Side-chain replacements in a nanobody directed at an Hpt domain-containing protein

The nanobody covered a largely helical surface on the Hpt domain-containing protein of Rhabdonatronobacter sediminivivens. Helices from both ends of the target chain presented leucines among charged side chains, with loops bordering the site. All structures and binding outcomes described here were computed, and none was checked by measurement.

Target sequence: METSGNHSDEPGFCRESLEEFVSVMGEARASEWLDALAERLSSAFEDRNGDPSEIRNMAHSTVSRAGTLGFMELANRCAKLEQAITRRRNYVEELEDVRDEARRVMNVLSRLRVDLKREMRPDDD

Starting nanobody (VHH, 115 residues): EVQLVESGGGLVQTGDSLRLSCAASGSTSGVTQEAWFRQAPGKQRELVARVNILGSTKYADFAKVRFTISRDTAKQTVYLQMSSLRPEDTAVYYCAVLYFGANYWGQGTQVTVSS

Computed backbone of the complex, before any changes:
């Protein structure tokens, strides 16, 4: 249990970035991008993998989408992973960092889906 | 924690307009919906309008034409623009947010519409 706070660390999510995306691209497109990110993360980086080029491609495709939607820490970790593979370095630590952050982002995405469907009621205190 | 303070209420005449403001202090990164509710004496608190983090809005039937909810994220402020006010709009108006899955409420601001 972290002692830094009950809703402890921000999950690497920037609300302003998502709101900016919505202001430009619209609600429907934002929902599509959030769903696509969730689908990608549900299977990516969790597999046993032996092919660095597939891992690099997954990391590459995740950087822009995650960053644009406000998941800056995931984007940063994916960029570091991509760079490590591109430079043919050992990338085990970077991959684990991405896996850890992907799990946190999946939790946030699940929460957003629930909250977006929830009706605020006058007797919910 | 998030704290909410409403302002902009007062006594107005039928047909007047008012803009209510709700200033949020503290961290708002966990806020996924903002809303206005109202409660007239002896009645249950009822939704007026809400907006979610994706910009989708919902209005009560009585508000659909005359009221507009909006948000200024940079100022951490939510507004309710009320037009063509009627005596039946007299109520305490509450700002509310959905914050980490729980509702948080302001103290309310009184709106009184005289005939």
């Amino acid at each position: 249990m972290e002692t830094s706070g009950n809703h402890s660390d921000e999950p690497g999510f920037c609300r302003e970035s998502l709101e900016e995306f919505v202001s430009v691209m619209g609600e429907a497109r934002a929902s599509e991008w959030l769903d696509a990110l969730a689908e990608r993360l549900s299977s990516a980086f969790e597999d046993r993998n032996g092919d660095p080029s597939e891992i690099r491609n997954m990391a590459h495709s995740t950087v822009s989408r995650a960053g644009t939607l406000g998941f800056m820490e995931l984007a940063n970790r994916c960029a570091k992973l991509e760079q490590a593979i591109t430079r043919r370095r050992n990338y085990v630590e970077e991959l684990e960092d991405v896996r850890d952050e992907a799990r946190r982002v999946m939790n946030v995405l699940s929460r957003l889906r629930v909250d977006l469907k929830r009706e605020m009621r006058p007797d919910d205190d | 924690e998030v704290q909410l303070v409403e302002s902009g209420g007062g006594l107005v005449q039928t047909g007047d307009s008012l803009r209510l403001s709700c200033a949020a202090s503290g961290s708002t990164s966990g806020v996924t919906q903002e809303a206005w509710f109202r409660q007239a004496p002896g009645k249950q608190r009822e939704l007026v309008a809400r907006v979610n983090i994706l910009g989708s809005t919902k209005y009560a039937d009585f508000a659909k034409v005359r009221f507009t909810i909006s948000r200024d994220t940079a100022k951490q402020t939510v507004y309710l623009q009320m037009s063509s006010l009627r005596p039946e709009d007299t109520a305490v108006y509450y700002c509310a947010v959905l914050y980490f899955g729980a509702n948080y409420w302001g103290q309310g601001t009184q709106v009184t519409v005289s005939s």

Residues were numbered sequentially along each chain, without an antibody numbering scheme. At each step a script altered the best design so far, termed the parent sequence, and the variant was compared with it.

The first replacement was Gln33Ile in CDR1, where the glutamine hydrogen-bonded to the backbone of target Asp115 and Arg118 and lay against target Met120. The variant's predicted grip on the target loosened. No reliable binding geometry emerged, plausibly because an isoleucine side chain cannot form the amide's hydrogen bonds. Gln33 was kept.

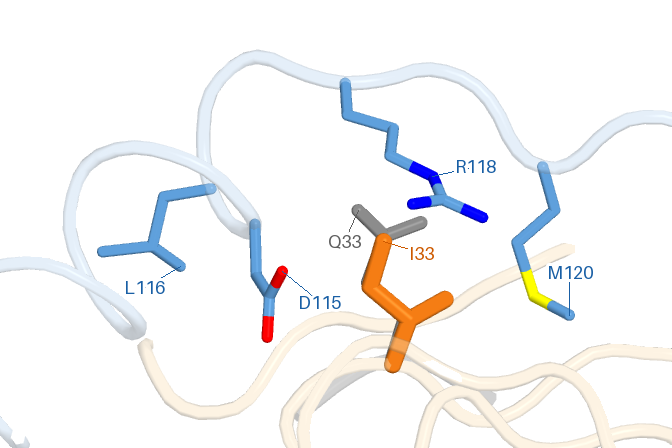
Gln33Ile is shown with the old side chain in gray, the new one in orange, and target Asp115, Leu116, Arg118 and Met120 in blue. Dashes in these pictures mark polar contacts in a single prediction; the description keeps to bonds found in a majority of the models.

Step 2 introduced Ala102Thr at a CDR3 position that had no consistent contact with the target. Predicted affinity came out about even with the parent sequence, which was retained. The threonine only grazed target Asp125, suggesting a peripheral position. Binder Phe100 gained contact with target Val108, and the backbones of binder Phe100 and Gly101 bonded to target Asp115, without evident benefit.

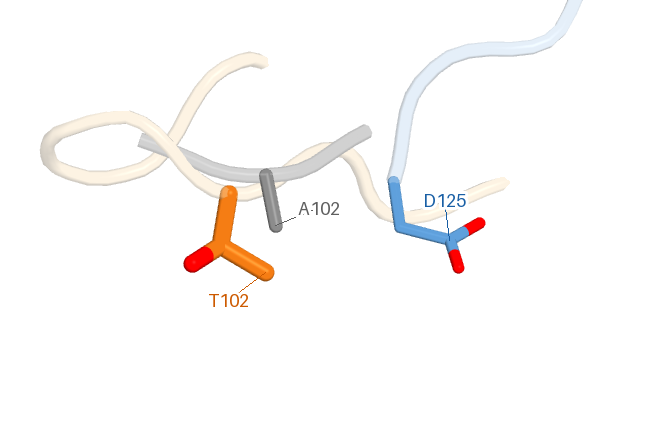
Ala102Thr is shown with target Asp125.

Step 3 tested Leu98Phe in CDR3, where the leucine rested on target Asp115, Arg118 and Met120. Against the parent sequence, modelled binding was far weaker. The variant could not be placed on the target with confidence, and the larger, rigid ring probably did not fit the space that leucine occupied.

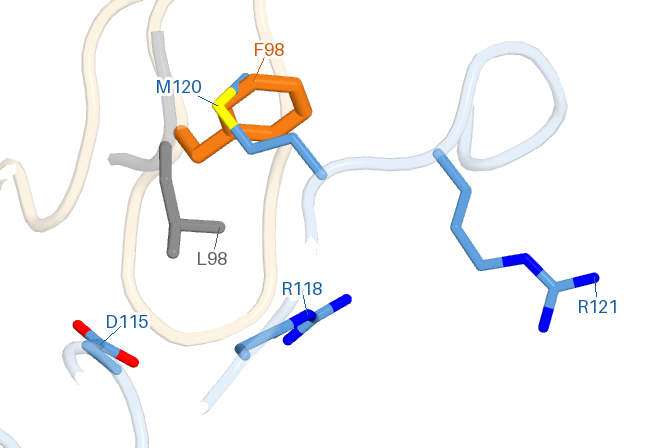
Leu98Phe is overlaid on the earlier design's pose, with target Asp115, Arg118, Met120 and Arg121.

In step 4, Asn103Val replaced a CDR3 asparagine that hydrogen-bonded to the backbone of target Arg121. Incorporating it was predicted to boost affinity, and the variant became the parent sequence. The valine packed against target Met120 and Asp124. Binder Trp105 gained a hydrogen bond to the backbone of target Asp124, while binder Gln33 lost contact with the methionine. Nonpolar packing and the new bond apparently outweighed what was given up.

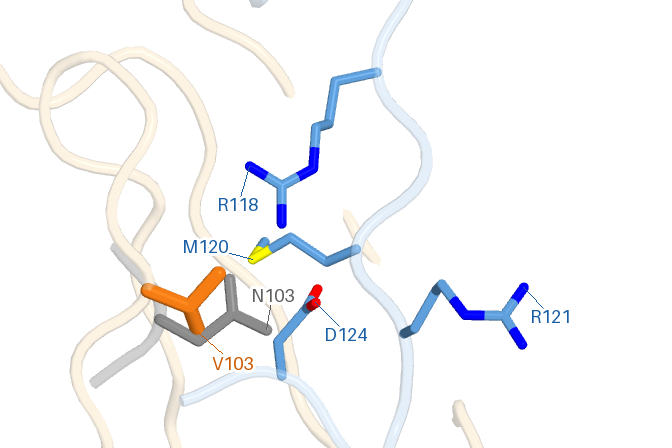
Asn103Val is shown with target Arg118, Met120, Arg121 and Asp124.

Step 5, Ala96Gly, removed a methyl group at the base of CDR3, where the alanine only brushed target Met120. The modelled grip neither tightened nor loosened appreciably, and Ala96 stayed. The glycine remained marginal, but binder Gln33, Ala35 and Trp105 gained contact with target Met120. These gains may have been offset as Gln33 lost its bond to target Asp115 and Trp105 its contact with target Pro122.

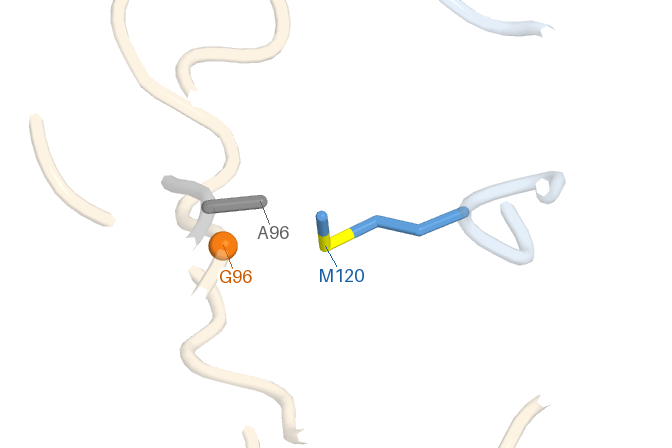
Ala96Gly is shown with target Met120.

Step 6 made Val97Pro at the adjacent CDR3 position, also in only glancing contact with target Met120. Computed affinity came out far behind that of the parent sequence, and no dependable complex was obtained. Because proline restricts the backbone and lacks an amide hydrogen, it may have distorted the strand leading into CDR3.

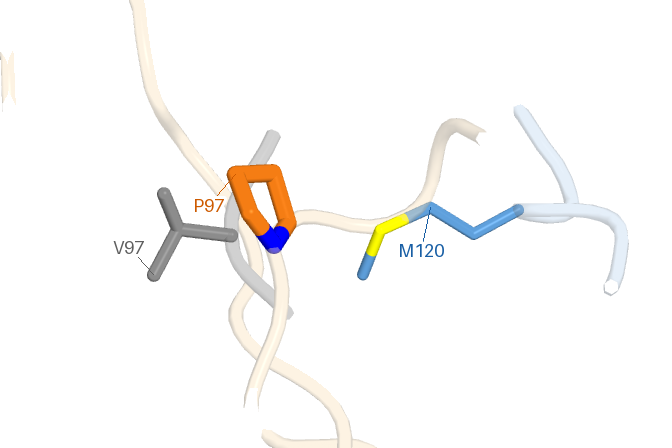
Val97Pro is overlaid on the earlier design's pose, with target Met120.

Step 7 combined Ser29Ala and Gly30Phe in CDR1. The serine had lightly touched target Phe13 and Arg15, and the glycine had no stable partner. Predicted binding was stronger than for the parent sequence, and both replacements were carried forward. Ala29 contacted target Glu10 and formed a backbone hydrogen bond to target Arg15, while Phe30 lay against target Glu10, Phe13, Phe71 and Val108. Nearby contacts shifted, including loss of the hydrogen bond from binder Thr32 to target Asp115. Covering a hydrophobic patch with an aromatic ring was a plausible source of the gain, but neither replacement was tested alone.

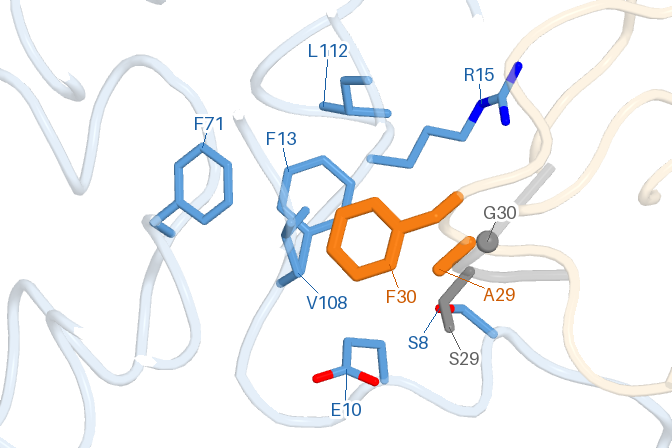
Ser29Ala and Gly30Phe are shown with target residues including Glu10, Phe13, Arg15, Phe71 and Val108.

Step 8, Ile53Val, shortened a CDR2 side chain that sat against target Arg15, Leu18 and Leu116. The change was predicted to reduce affinity and was not kept. Valine reached these residues only marginally, suggesting that isoleucine's extra carbon was needed to fill the space. Although some contacts formed elsewhere, binder Ala29 lost its bond to target Arg15, and binder Phe30 parted from target Phe71.

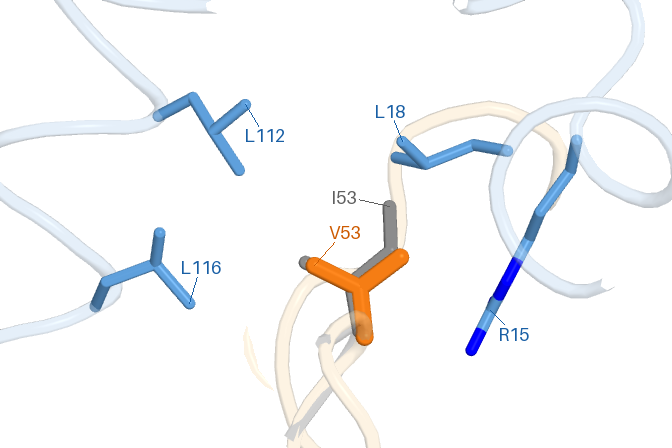
Ile53Val is shown with target Arg15, Leu18, Leu112 and Leu116.

Step 9 introduced Gly26Ser in CDR1, where the glycine grazed target Asp9. The predicted grip tightened, and this variant became the parent sequence. The serine had no persistent target contact, although binder framework residues Arg45 and Arg71 now lay against target Pro122 and Arg15, respectively. Contacts at the replaced position did not explain the gain; serine may have made the loop less flexible.

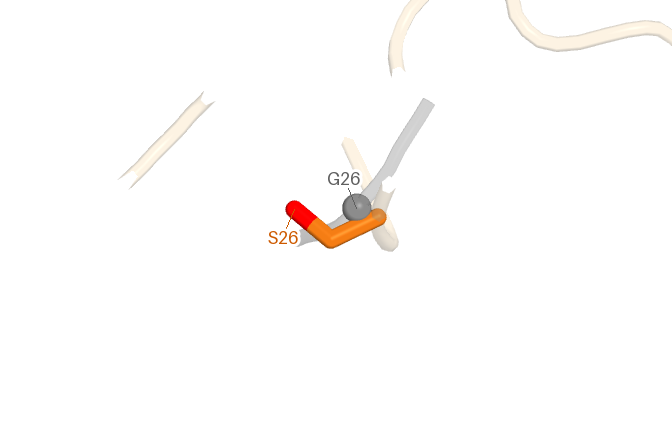
Gly26Ser is shown with no target residue close enough to be drawn.

Step 10 applied Gln33Ile to the updated parent sequence, in which the glutamine still bonded to the backbone of target Asp115 and Arg118. Modelled affinity came out far behind. Isoleucine packed against target Met120 but supplied neither hydrogen bond, and binder Ala29 lost its bond to target Arg15. Together with step 1, this suggested that nonpolar contact could not substitute for the glutamine's polar interactions.

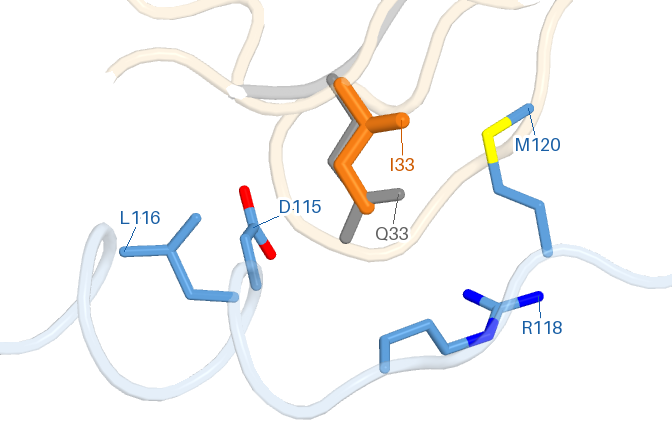
Gln33Ile is shown with target Asp115, Leu116, Arg118 and Met120.

Step 11 paired Ser26Gly with Thr32Ala in CDR1. The serine had no regular partner, whereas the threonine rested on target Leu112 and Asp115. Relative to the parent sequence, computed binding was far weaker, with no trustworthy placement on the target. Greater loop flexibility and lost packing could both have contributed, and this step did not separate them.

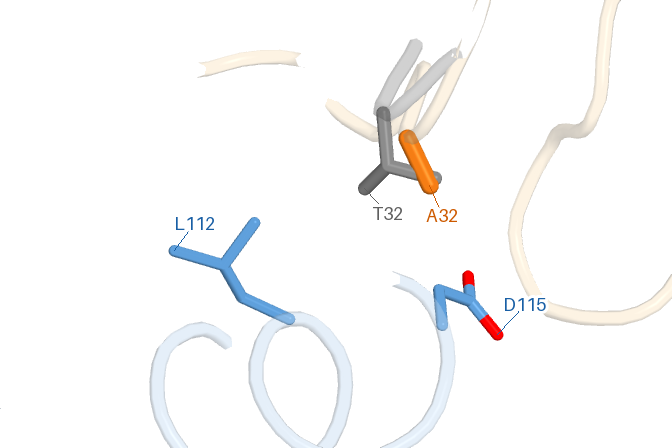
Thr32Ala is overlaid on the earlier design's pose, with target Leu112 and Asp115.

In step 12, Tyr99Gln replaced a CDR3 tyrosine that hydrogen-bonded to target Glu10. Incorporating it lowered the predicted affinity. Glutamine merely skimmed target Asp115, and the bond between binder Ala29 and target Arg15 disappeared. Although polar, glutamine was probably too short to reach the tyrosine's partner.

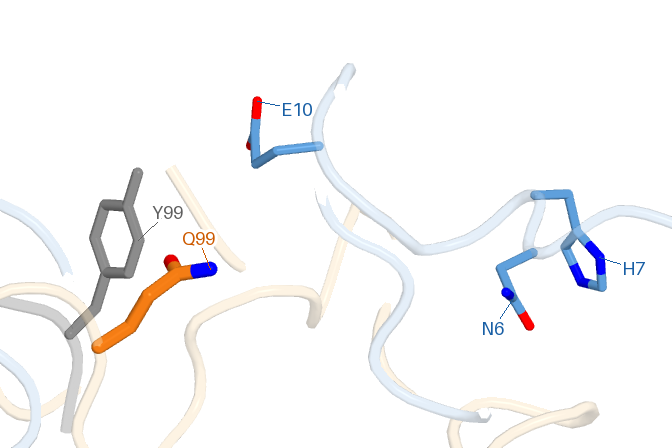
Tyr99Gln is shown with target Asn6, His7 and Glu10.

Step 13 tested Thr32Ala alone, trimming the CDR1 side chain that lay on target Leu112 and Asp115. The modelled grip loosened greatly, and the bound arrangement was uncertain. This replacement was therefore sufficient for a large loss even with binder Ser26 present. The branched threonine probably provided a close fit to the target helix that alanine could not.

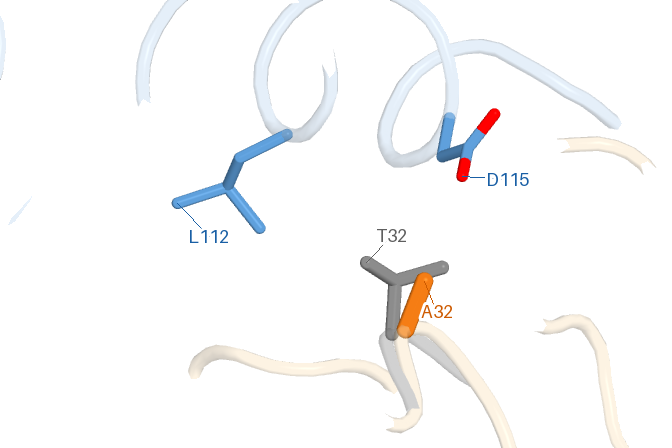
Thr32Ala is superimposed on the earlier design's pose, beside target Leu112 and Asp115.

Step 14 made Val103Ala in CDR3, where the valine contacted target Met120 and Asp124. Predicted affinity fell far behind that of the parent sequence. Alanine kept only the aspartate contact. Binder Ala29 and Phe100 lost their backbone bonds to the target, although binder Thr32 regained its bond to target Asp115. Of the three residues examined at position 103, only valine packed against target Met120, which likely accounted for its advantage.

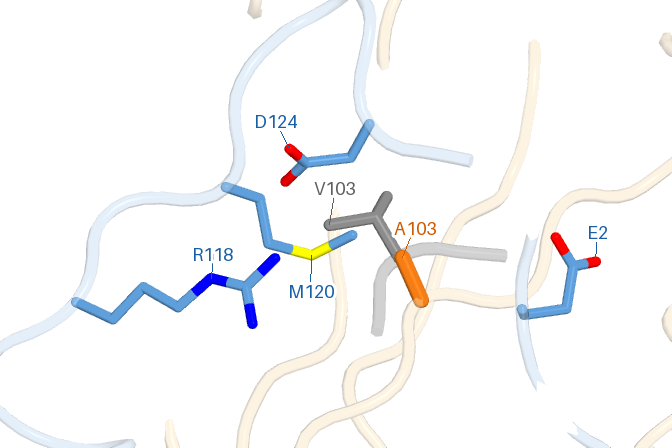
Val103Ala is shown with target Glu2, Arg118, Met120 and Asp124.

Step 15 combined Phe100Asp and Gly101Asn in CDR3. The phenylalanine lay against target Arg111, both backbones bonded to target Asp115, and the glycine backbone also bonded to target Arg118. Binding was predicted to be far weaker than for the parent sequence, and no reliable complex formed. The new carboxylate may have been repelled by target Asp115, or a side chain at position 101 may have disturbed the loop; the two effects were not isolated.

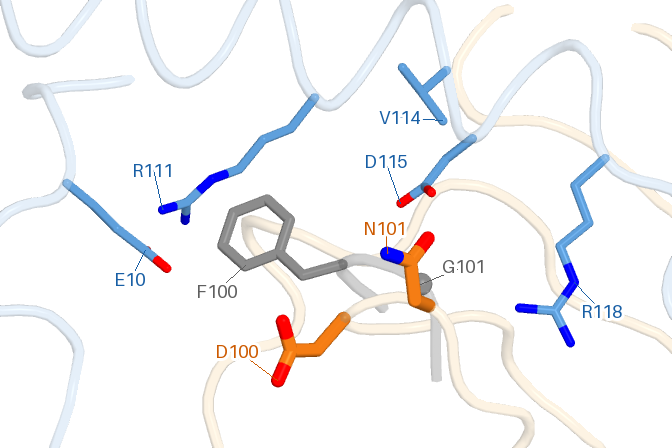
Phe100Asp and Gly101Asn are overlaid on the earlier design's pose, with target Glu10, Arg111, Val114, Asp115 and Arg118.

Step 16 joined Thr32Ala in CDR1 with Asn52Ser in CDR2. The threonine contacted target Leu112 and Asp115, and the asparagine contacted target Leu116. Incorporating the pair sharply reduced computed affinity and left the binding geometry unresolved. Since Thr32Ala alone had done likewise, it was the probable cause.

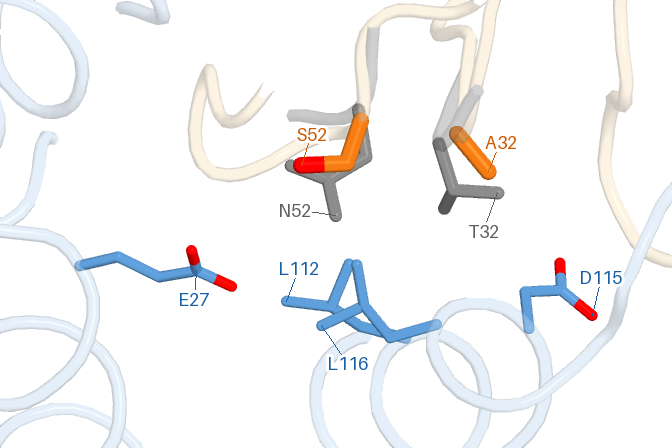
Thr32Ala and Asn52Ser are overlaid on the earlier design's pose, with target Glu27, Leu112, Asp115 and Leu116.

Step 17 examined Asn52Ser by itself, shortening the CDR2 residue that rested on target Leu116. The predicted grip was essentially unchanged, and Asn52 was retained. Serine made only faint contact with that leucine, but binder Leu54 gained packing against target Leu18 and Leu34, possibly in compensation. This supported attributing the preceding loss to Thr32Ala.

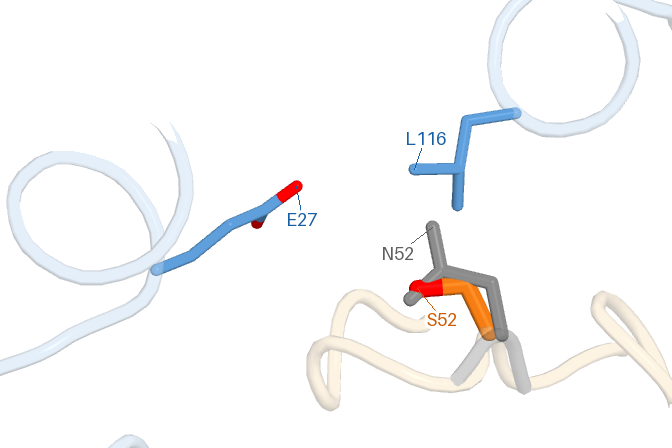
Asn52Ser is shown with target Glu27 and Leu116.

Step 18 introduced Phe100Leu in CDR3, where the phenylalanine contacted target Arg111 and bonded through its backbone to target Asp115. Modelled affinity came out behind that of the parent sequence. Leucine preserved the arginine contact but not the hydrogen bond, and its branched shape may have fitted the site less well than a flat ring.

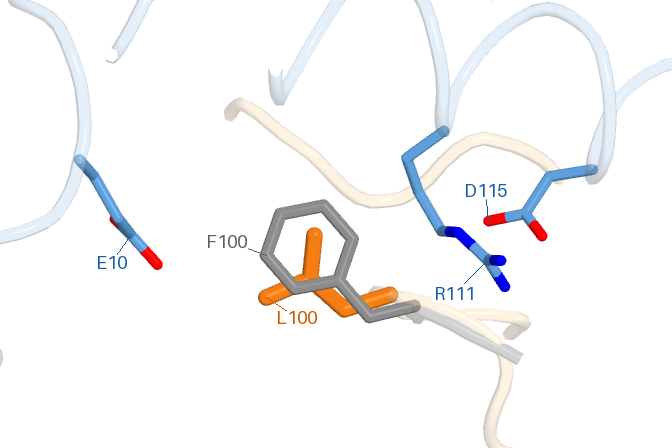
Phe100Leu is shown with target Glu10, Arg111 and Asp115.

Step 19, Phe100Lys, placed a positive charge at the same position, where the phenylalanine engaged target Arg111 and Asp115. Predicted binding was roughly equivalent to that of the parent sequence, which was kept. Lysine lightly touched target Asp9, Glu10 and Asp115. Binder residues 99 to 101 each lost a hydrogen bond, while binder Thr32 gained one to target Asp115 and binder Leu54 met target Leu18. Attraction to the acidic residues may have balanced the losses. Because lysine also lacked the backbone bond at position 100, its absence alone did not explain the leucine result.

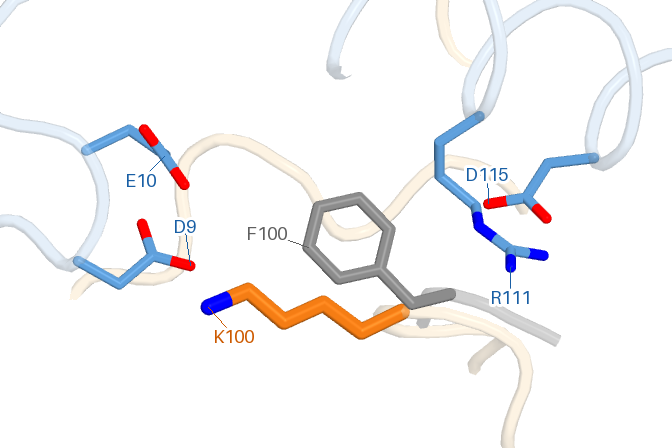
Phe100Lys is shown with target Asp9, Glu10, Arg111 and Asp115.

The best design overall was the parent sequence established at step 9, carrying Gly26Ser, Ser29Ala, Gly30Phe and Asn103Val. It was predicted to bind far better than the starting nanobody, and its interface was modelled with confidence.

Final nanobody: EVQLVESGGGLVQTGDSLRLSCAASSSTAFVTQEAWFRQAPGKQRELVARVNILGSTKYADFAKVRFTISRDTAKQTVYLQMSSLRPEDTAVYYCAVLYFGAVYWGQGTQVTVSS

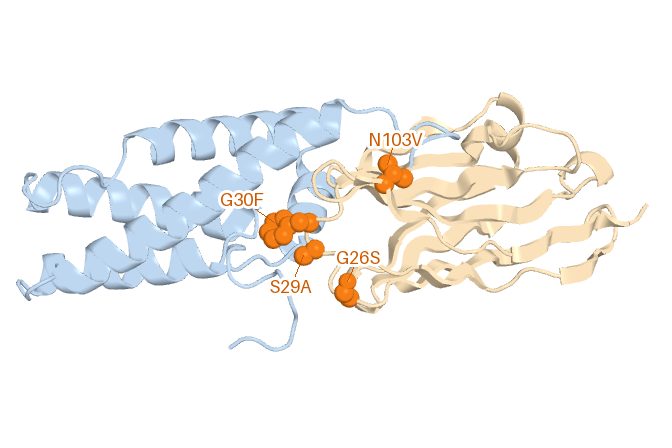
The final complex is shown with the target in pale blue, the binder in pale orange, and side chains that differ from the start as orange spheres.

Taken together, the predictions favored a binder that held the target helix around Asp115 with closely fitted residues: Thr32 for packing, Gln33 for hydrogen bonds to the target backbone, and Leu98 for aliphatic contact. On either side they favored nonpolar coverage, with Val103 on target Met120, Ile53 against target Leu18, and the Ala29 and Phe30 pair at the patch around target Phe13, Phe71 and Val108. Binder Tyr99 was preferred for reaching target Glu10, and serine was preferred to glycine at position 26. Salt bridges from binder Glu34, Lys58 and Arg71 to target Arg15, Glu119 and Glu19, respectively, also lined the modelled interface but were not tested.

Predicted binding tolerated serine at binder position 52, glycine at 96, lysine at 100 and threonine at 102, without benefit. The changes to avoid, on these predictions, were smaller side chains at positions 32, 53 and 103, isoleucine at 33, proline at 97, an aromatic ring at 98, glutamine at 99, leucine at 100, and the combination of Asp100 with Asn101.